# Designing a minibinder for a 2Fe-2S cluster binding domain

A phenylalanine near the end of the chain is the only aromatic residue in the site on this target, a 2Fe-2S iron-sulfur cluster binding domain-containing protein. The site also includes a cysteine-rich loop, a methionine-bearing helix and several acidic side chains. Nothing here has been assayed: all structures and effects on binding are a model's predictions.

Target sequence: MGKIIFIEHDDTTHVIEFKVGSSLMQVAVDNAIPGIDGDCGGECACGTCHIIVADEWFEKTGAPGDDEEQMLSMTPERTKTSRLGCQVKTTEAMDGMTVRLPEFQM

Starting binder, 89 residues long: SKLLWRRYLRRLKRYIKKHPKSRDARIAGKHLFNALVLAGGSEKEFYKQVEKMKRILSKRHKSKKFKKAFEKARKKALKILREYLREAQ

Predicted starting complex, target first:
């Protein structure tokens, strides 16, 4: 239905259709996007799904909870618009959203 | 140098991806990879990052299986850091 735009560190761009309710991590993993991994299966403890949401889209993703914030504090390349992709459930309002992937991510 | 450090970071990344591993081992490995990146080649900073991670992760991972995986990954990451430091001299 809607589309998410994933941009790798080297600017390689992927436009991926999503089903509302899937996490950003799941959308990326299901479409084999390099630079993001679903090892944790959606748990906020793995630190392997770091995404950097475009500034104009960040407010639509909600705020990180305390557990996510603690994980982000241990994540290299963390910015003000960083989220763990497993914690961002897609909504209709996210159609067209741009997220960037960090250089150093397992 | 930054290029040398990146080579050593990629060695840990490859180790984590290549070896047969449990989910706990992959999660622990990725956290210790992040600790190496944050440490920036400093052993002192690596210890600081590891202690921070132990504190935060202990709240969510209480199993002995995860703790064993974390210690194994820590030892591997420390070995890689020390090899880097020897070559960088």
């Amino acid at each position: 239905m809607g589309k998410i735009i994933f941009i790798e560190h080297d600017d390689t761009t992927h436009v991926i259709e999503f089903k509302v309710g899937s996490s950003l991590m799941q959308v990326a993993v299901d479409n084999a996007i390099p630079g993001i991994d679903g090892d944790c299966g959606g748990e906020c403890a793995c630190g392997t799904c770091h995404i950097i949401v475009a500034d104009e889209w960040f407010e639509k993703t909600g705020a990180p909870g305390d557990d996510e914030e603690q994980m982000l504090s241990m994540t290299p390349e963390r910015t003000k618009t960083s989220r763990l992709g497993c914690q961002v459930k897609t909504t209709e309002a996210m159609d067209g959203m741009t997220v960037r992937l960090p250089e150093f991510q397992m | 140098s930054k290029l040398l450090w990146r080579r050593y970071l990629r060695r840990l990344k490859r180790y984590i991806k290549k070896h047969p591993k449990s989910r706990d081992a992959r999660i622990a490995g990725k956290h210790l990879f992040n600790a190496l990146v944050l440490a920036g080649g400093s052993e002192k900073e690596f210890y600081k990052q590891v202690e921070k991670m132990k504190r935060i992760l202990s709240k969510r991972h209480k199993s002995k299986k995860f703790k064993k995986a974390f210690e194994k990954a820590r030892k591997k990451a420390l070995k890689i850091l020390r090899e880097y430091l020897r070559e960088a001299q």

Each design is built on, and compared with, the current lead, initially the starting binder. Residues belong to the binder unless marked as the target's.

## Helix 3 and the target's helix

What does Leu57→Glu do in helix 3? The design is predicted to bind far more weakly and is discarded. Leu57 rests against target Met71 and Met74, whereas the glutamate version cannot be placed reliably on the target. Burying a charge among these nonpolar side chains is probably costly.

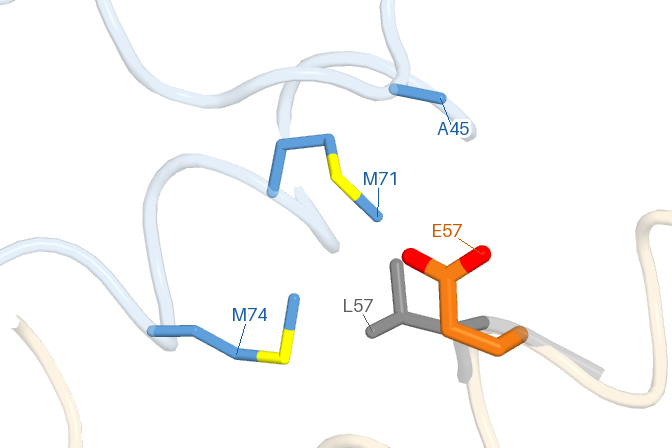
Leu57→Glu laid onto the earlier pose near target Ala45, Met71 and Met74, with the old side chain gray, the new one orange and target residues blue. The close-ups each come from a single predicted structure, whose polar contacts are dashed; the text goes by what most predictions agree on, which may be fewer bonds.

How does Arg60→Glu fare, a turn further along? It is strongly disfavored by the calculation. Arg60 forms a salt bridge with target Asp67, and reversing its charge leaves no dependable bound model, plausibly because two acids would now face each other.

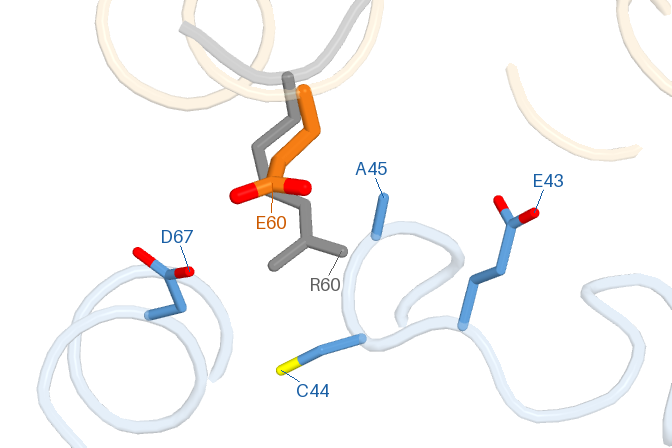
Arg60→Glu laid onto the earlier pose near target Glu43, Cys44, Ala45 and Asp67.

## Helix 2 and its neighbors

What comes of Asp24→Pro? Predicted affinity is higher, and this design becomes the current lead. Neither residue makes lasting contact with the target. Elsewhere, Phe33 gains contact with target Gln105, while His31 loses a hydrogen bond to the backbone of target Cys46. These shifts do not clearly explain the gain; proline may steady the start of helix 2.

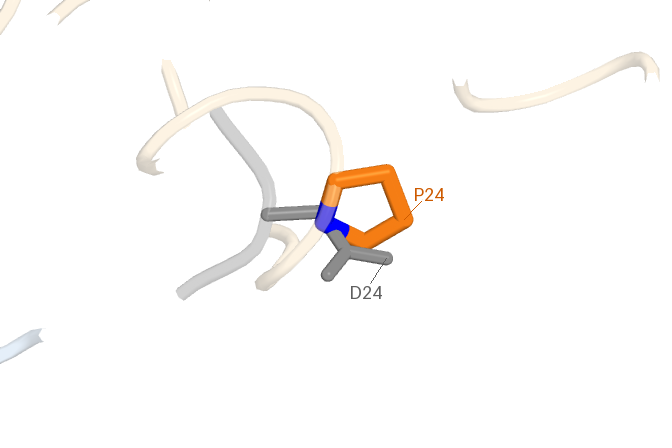
Asp24→Pro, with no target residue close enough to draw.

What about Ile27→Trp/Lys30→Ala/Asn34→Met/Leu57→Met? The combination is expected to reduce affinity sharply and is dropped. In the current lead, Ile27 grazes the target's cysteine loop, Lys30 forms salt bridges with target Asp37 and Asp39, Asn34 meets target Pro76, and Leu57 meets target Met74. The variant has no trustworthy placement. Losing the lysine's charge is one possible cause among four simultaneous changes.

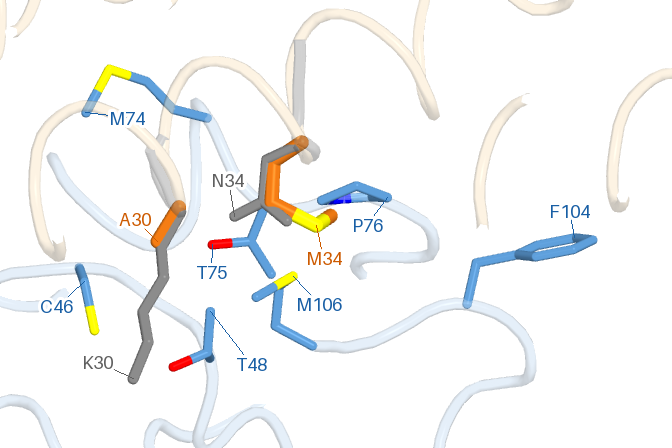
Lys30→Ala/Asn34→Met laid onto the earlier pose near target Cys46, Thr48, Pro76 and Met106.

How does Phe33→Tyr/Met53→Gln compare? The modelled interface deteriorates, so neither replacement is kept. Phe33 lies against Phe104, Gln105 and Met106 in the target's tail, but tyrosine touches only the first. Gln53 retains methionine's contact with target Met74. Despite new contacts elsewhere, Arg6, Leu9 and Val37 all lose target Phe104, suggesting a looser fit around that ring.

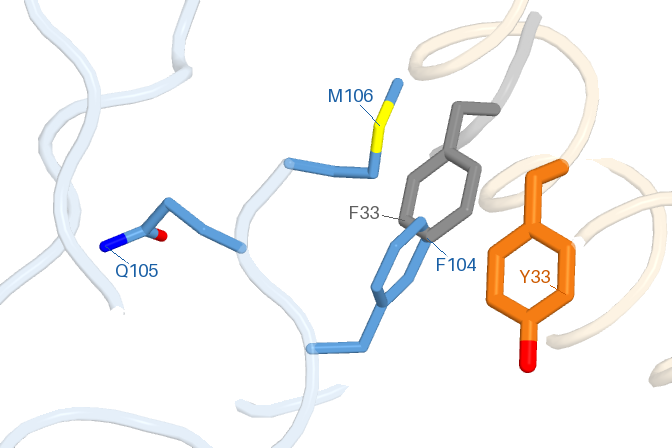
Phe33→Tyr beside target Phe104, Gln105 and Met106.

Does Ile56→Val in helix 3 make a difference? Predicted affinity is about the same, and isoleucine stays. Valine is one carbon smaller but still reaches target Gln70 and Met74, so that carbon appears dispensable.

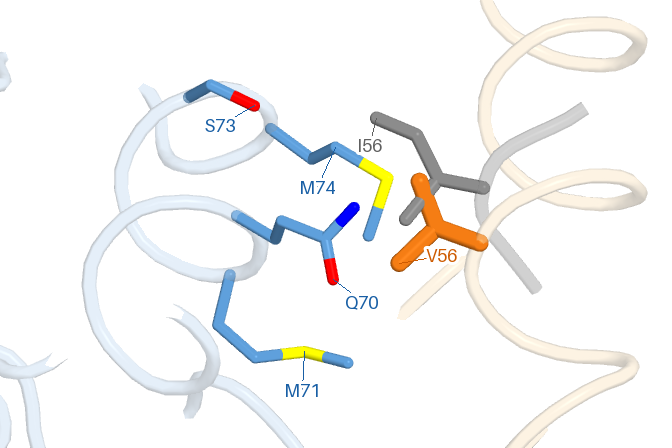
Ile56→Val beside target Gln70, Met71, Ser73 and Met74.

What follows from Tyr8→Leu/Ile16→Val/His31→Tyr/Leu38→Glu? Predicted affinity is much lower, and the set is rejected. Tyr8 has no regular target partner, Ile16 touches target Met106, and His31 hydrogen-bonds to the backbone of target Ala45. Leu38 lies against target Met74 and Pro76, a nonpolar setting likely to suit glutamate poorly. Without a reliable model of the new complex, the cause remains uncertain.

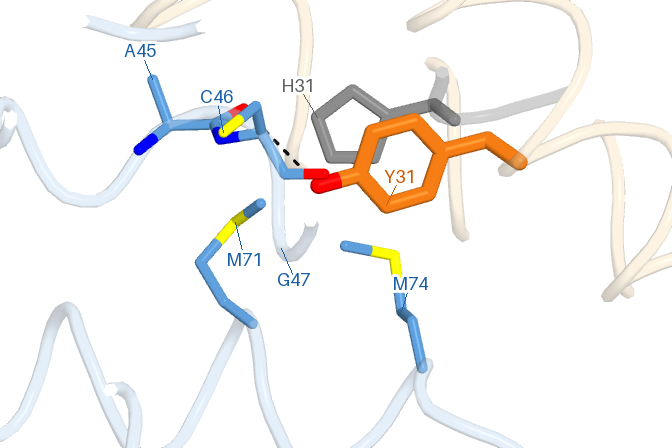
His31→Tyr near target Ala45, Cys46, Gly47, Met71 and Met74.

## The periphery

What is the effect of Pro20→His/Tyr47→Glu? The pair is favored by the calculation and is carried forward. Position 20 is in a loop and position 47 in helix 3, and neither consistently touches the target before or after. The contacts do not explain the result.

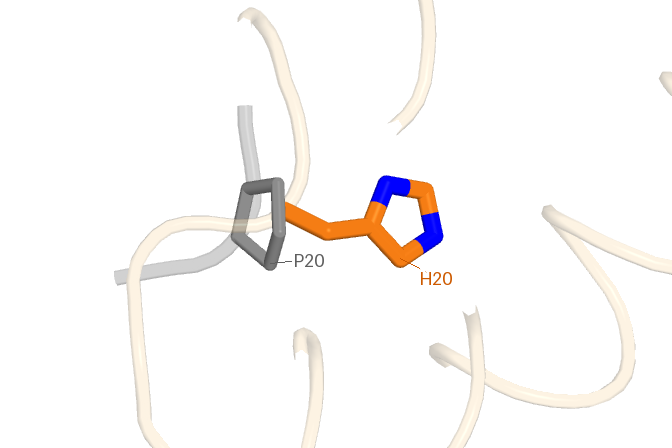
Pro20→His, with no target residue within drawing range.

## The face toward the target's tail and cysteine loop

How does Arg23→Leu/Arg26→Ala/Phe33→Thr/Ile56→Tyr turn out? The modelled interface deteriorates greatly, and the current lead stands. Gone are Arg23's hydrogen bond to the backbone of target Cys40, Arg26's salt bridge with target Asp39, and Phe33's contacts with the tail. Tyr56 adds hydrogen bonds to the backbone of target Cys44 and Asp67, but the binder shifts, and Arg6 and Leu9 release the tail. The local gains apparently cannot cover these losses.

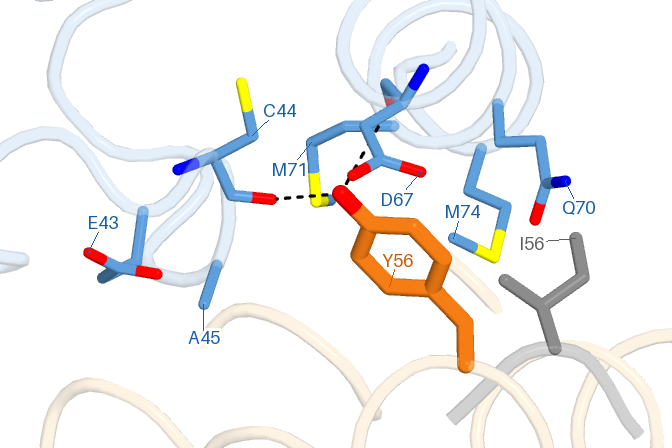
Ile56→Tyr among target Cys44, Asp67, Gln70, Met71 and Met74.

What happens with Phe33→Tyr/Val37→Thr in helix 2? This design is predicted to bind much more weakly and is set aside. Tyr33 gives up target Gln105 and Met106 and only brushes target Phe104. Thr37 keeps target Pro76 but loses the target's Phe104 ring, as do Arg6 and Leu9. Two added hydroxyls may fit this nonpolar patch badly, though their effects cannot be separated.

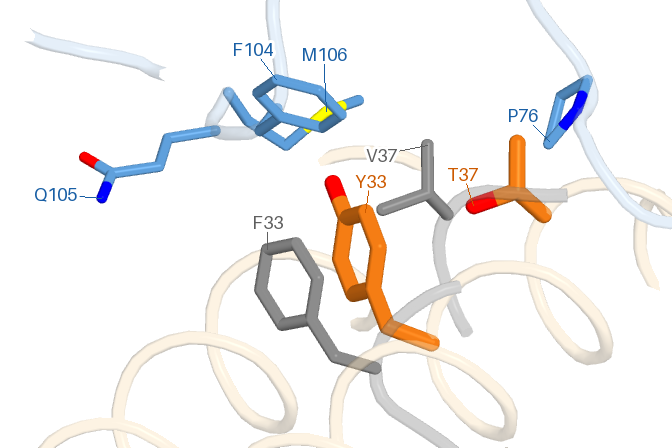
Phe33→Tyr/Val37→Thr beside target Pro76, Phe104, Gln105 and Met106.

And Phe33→Tyr/Lys67→Arg? It is heavily disfavored by the calculation. Position 67, in helix 4, has no steady target partner in either form. Tyr33 loses the phenylalanine's hold on the tail, and Arg6 parts from target Glu103 and Phe104. The contacts point toward position 33, although the tyrosine is not tested alone.

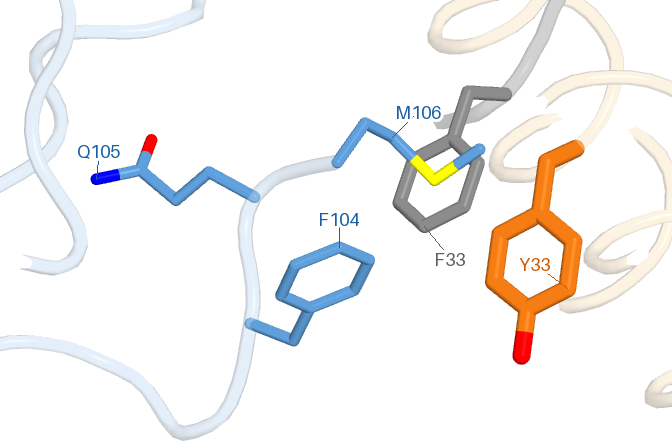
Phe33→Tyr shown with target Phe104, Gln105 and Met106.

Where does Leu9→Met/Arg26→Lys take the design? Predicted affinity is lower, so the pair is left behind. Methionine in helix 1 touches target Phe104 as leucine does. Lys26 stays beside target Asp39 but lacks arginine's salt bridge, perhaps because that pairing needs the longer, forked side chain.

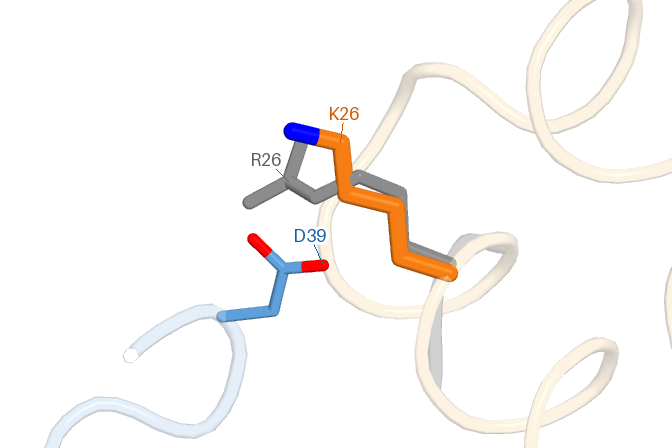
Arg26→Lys beside target Asp39.

What results from Leu9→Phe/Lys30→Tyr/His31→Ile/Val37→Trp? The set is expected to reduce affinity greatly and is not kept. Tyr30 offers target Asp39 a hydrogen bond in place of lysine's salt bridges, Ile31 cannot make histidine's hydrogen bond to target Ala45, and Phe9 loses target Phe104. Trp37 retains valine's partners. Extra nonpolar bulk seems a poor substitute for the polar pairings.

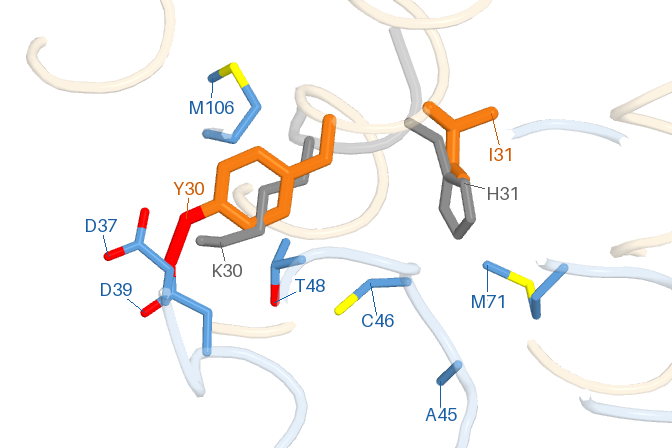
Lys30→Tyr/His31→Ile near target Asp37, Asp39, Ala45, Cys46 and Met106.

## Helices 2 and 3 and their surroundings

Does Lys44→Arg in helix 3 matter? Predicted affinity is essentially unchanged, and the current lead is retained. The charge is conserved, and neither side chain steadily engages the target.

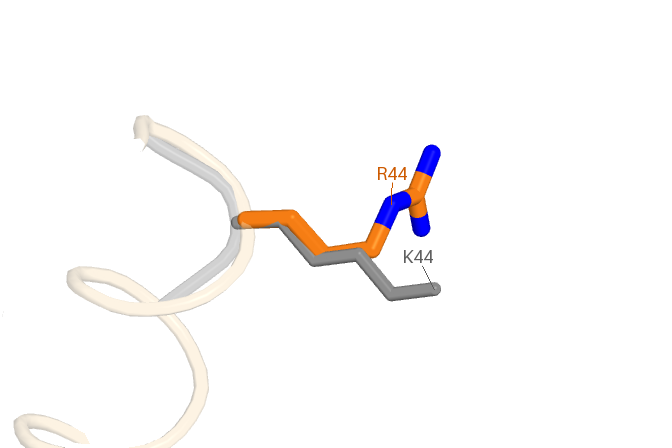
Lys44→Arg, with no target residue near enough to show.

How does Asn34→Glu/Leu38→Ile/Lys52→Gln/Arg60→Pro perform? It is strongly disfavored by the calculation, with no convincing bound arrangement. In the current lead, Asn34 and Leu38 touch target Pro76, and Lys52 hydrogen-bonds to the backbone of target Ser73. Arg60 pairs with target Asp67 and bonds to the target backbone there and at Cys44. Proline would remove those arginine interactions and could distort helix 3, but the other replacements may contribute.

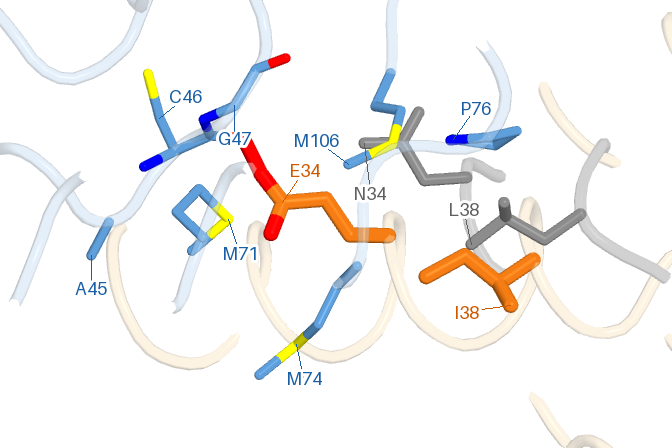
Asn34→Glu/Leu38→Ile near target Cys46, Gly47, Met74 and Pro76.

What does Asn34→Gln do alone? The design is predicted to bind more weakly, and asparagine stays. The longer glutamine keeps target Pro76 and adds hydrogen bonds to the backbone of target Cys46 and Gly47, so the contacts do not account for the decline. New hydrogen bonds may fail to repay the cost of shedding water and immobilizing a flexible side chain.

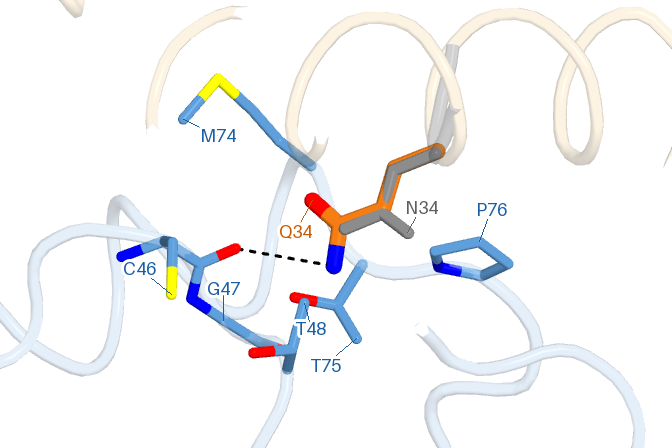
Asn34→Gln beside target Cys46, Gly47 and Pro76.

What about Trp5→Met/Lys44→Arg/Lys52→His/Lys65→Glu? The combination is expected to enhance affinity, and all four enter the current lead. Only position 52 has a steady target contact: lysine hydrogen-bonds to the backbone of target Ser73, and histidine also bonds to and rests against that serine. Lys44→Arg is neutral alone, and the gain cannot be assigned to any one replacement.

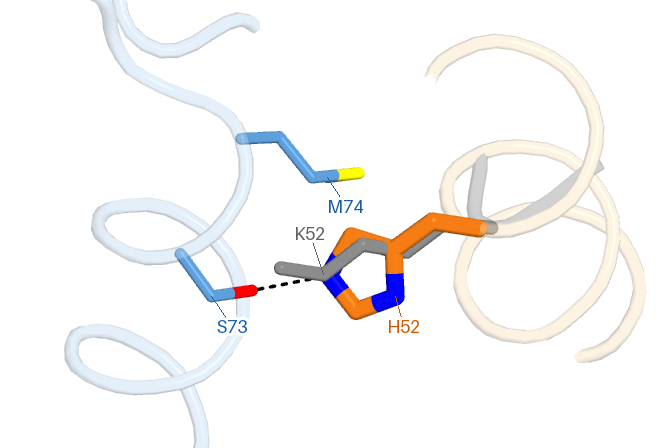
Lys52→His beside target Ser73 and Met74.

## Helices 1 and 2

How does Leu9→Gln/Arg26→Glu fare? The modelled interface deteriorates, and both are dropped. Gln9 preserves the contact with target Phe104, but Glu26 puts a negative charge beside target Asp39, where arginine makes a salt bridge. Repulsion is a likely contributor.

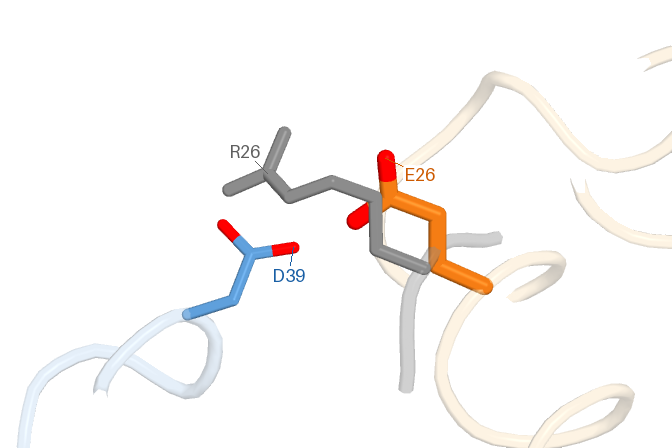
Arg26→Glu beside target Asp39.

What comes of Phe33→Tyr/Ser42→Asn? Predicted affinity holds about level, and the current lead remains. Loop position 42 has no lasting target contact, while Tyr33 keeps phenylalanine's contacts with target Phe104, Gln105 and Met106. Tyrosine can therefore fit here, and its effect seems to depend on the surrounding sequence.

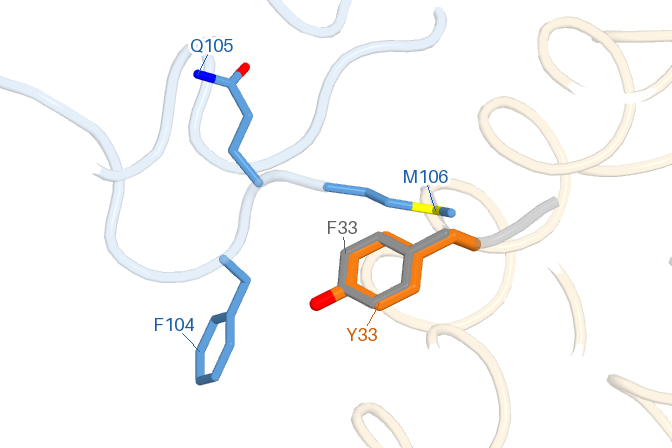
Phe33→Tyr next to target Phe104, Gln105 and Met106.

## The whole interface

The best design overall carries Trp5→Met/Pro20→His/Asp24→Pro/Lys44→Arg/Tyr47→Glu/Lys52→His/Lys65→Glu. It is predicted to bind far more tightly than the starting binder, and its interface is modelled with confidence.

Its sequence: SKLLMRRYLRRLKRYIKKHHKSRPARIAGKHLFNALVLAGGSEREFEKQVEHMKRILSKRHKSKEFKKAFEKARKKALKILREYLREAQ

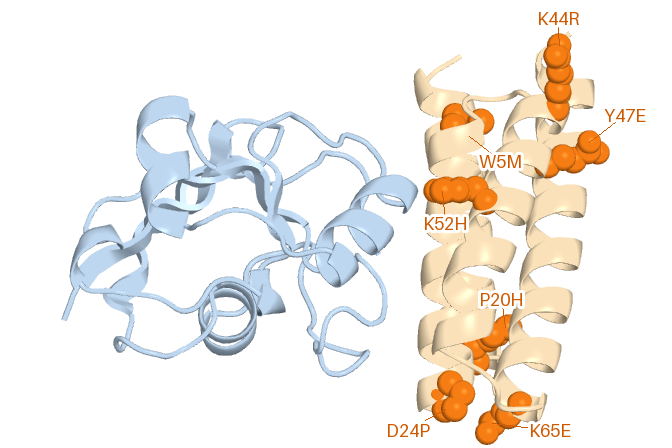
The final complex, with the target pale blue, the binder pale orange and side chains that differ from the start as orange spheres.

What does this target want from a binder? The predictions favor nonpolar side chains over two patches. Leu38, Met53, Ile56 and Leu57 cover target Met74, with valine tolerated at 56. Leu9, Ile16, Phe33 and Val37 cover target Phe104 and Met106, and no design with tyrosine at 33 is favored over its parent.

They also favor positive charges facing the target's acids: Arg6 at target Glu103, Arg26 at target Asp39, Lys30 at target Asp37 and Arg60 near target Asp67. Arg23 and His31 supply hydrogen bonds to the backbone of the cysteine loop, and His52 supplies one to target Ser73.

Single replacements argue against glutamate at 57 or 60 and glutamine at 34. Combined ones caution against giving up Arg26 or Lys30, or changing several contact residues at once. The predicted gains come from designs that preserve the central contacts and mostly alter positions outside the interface.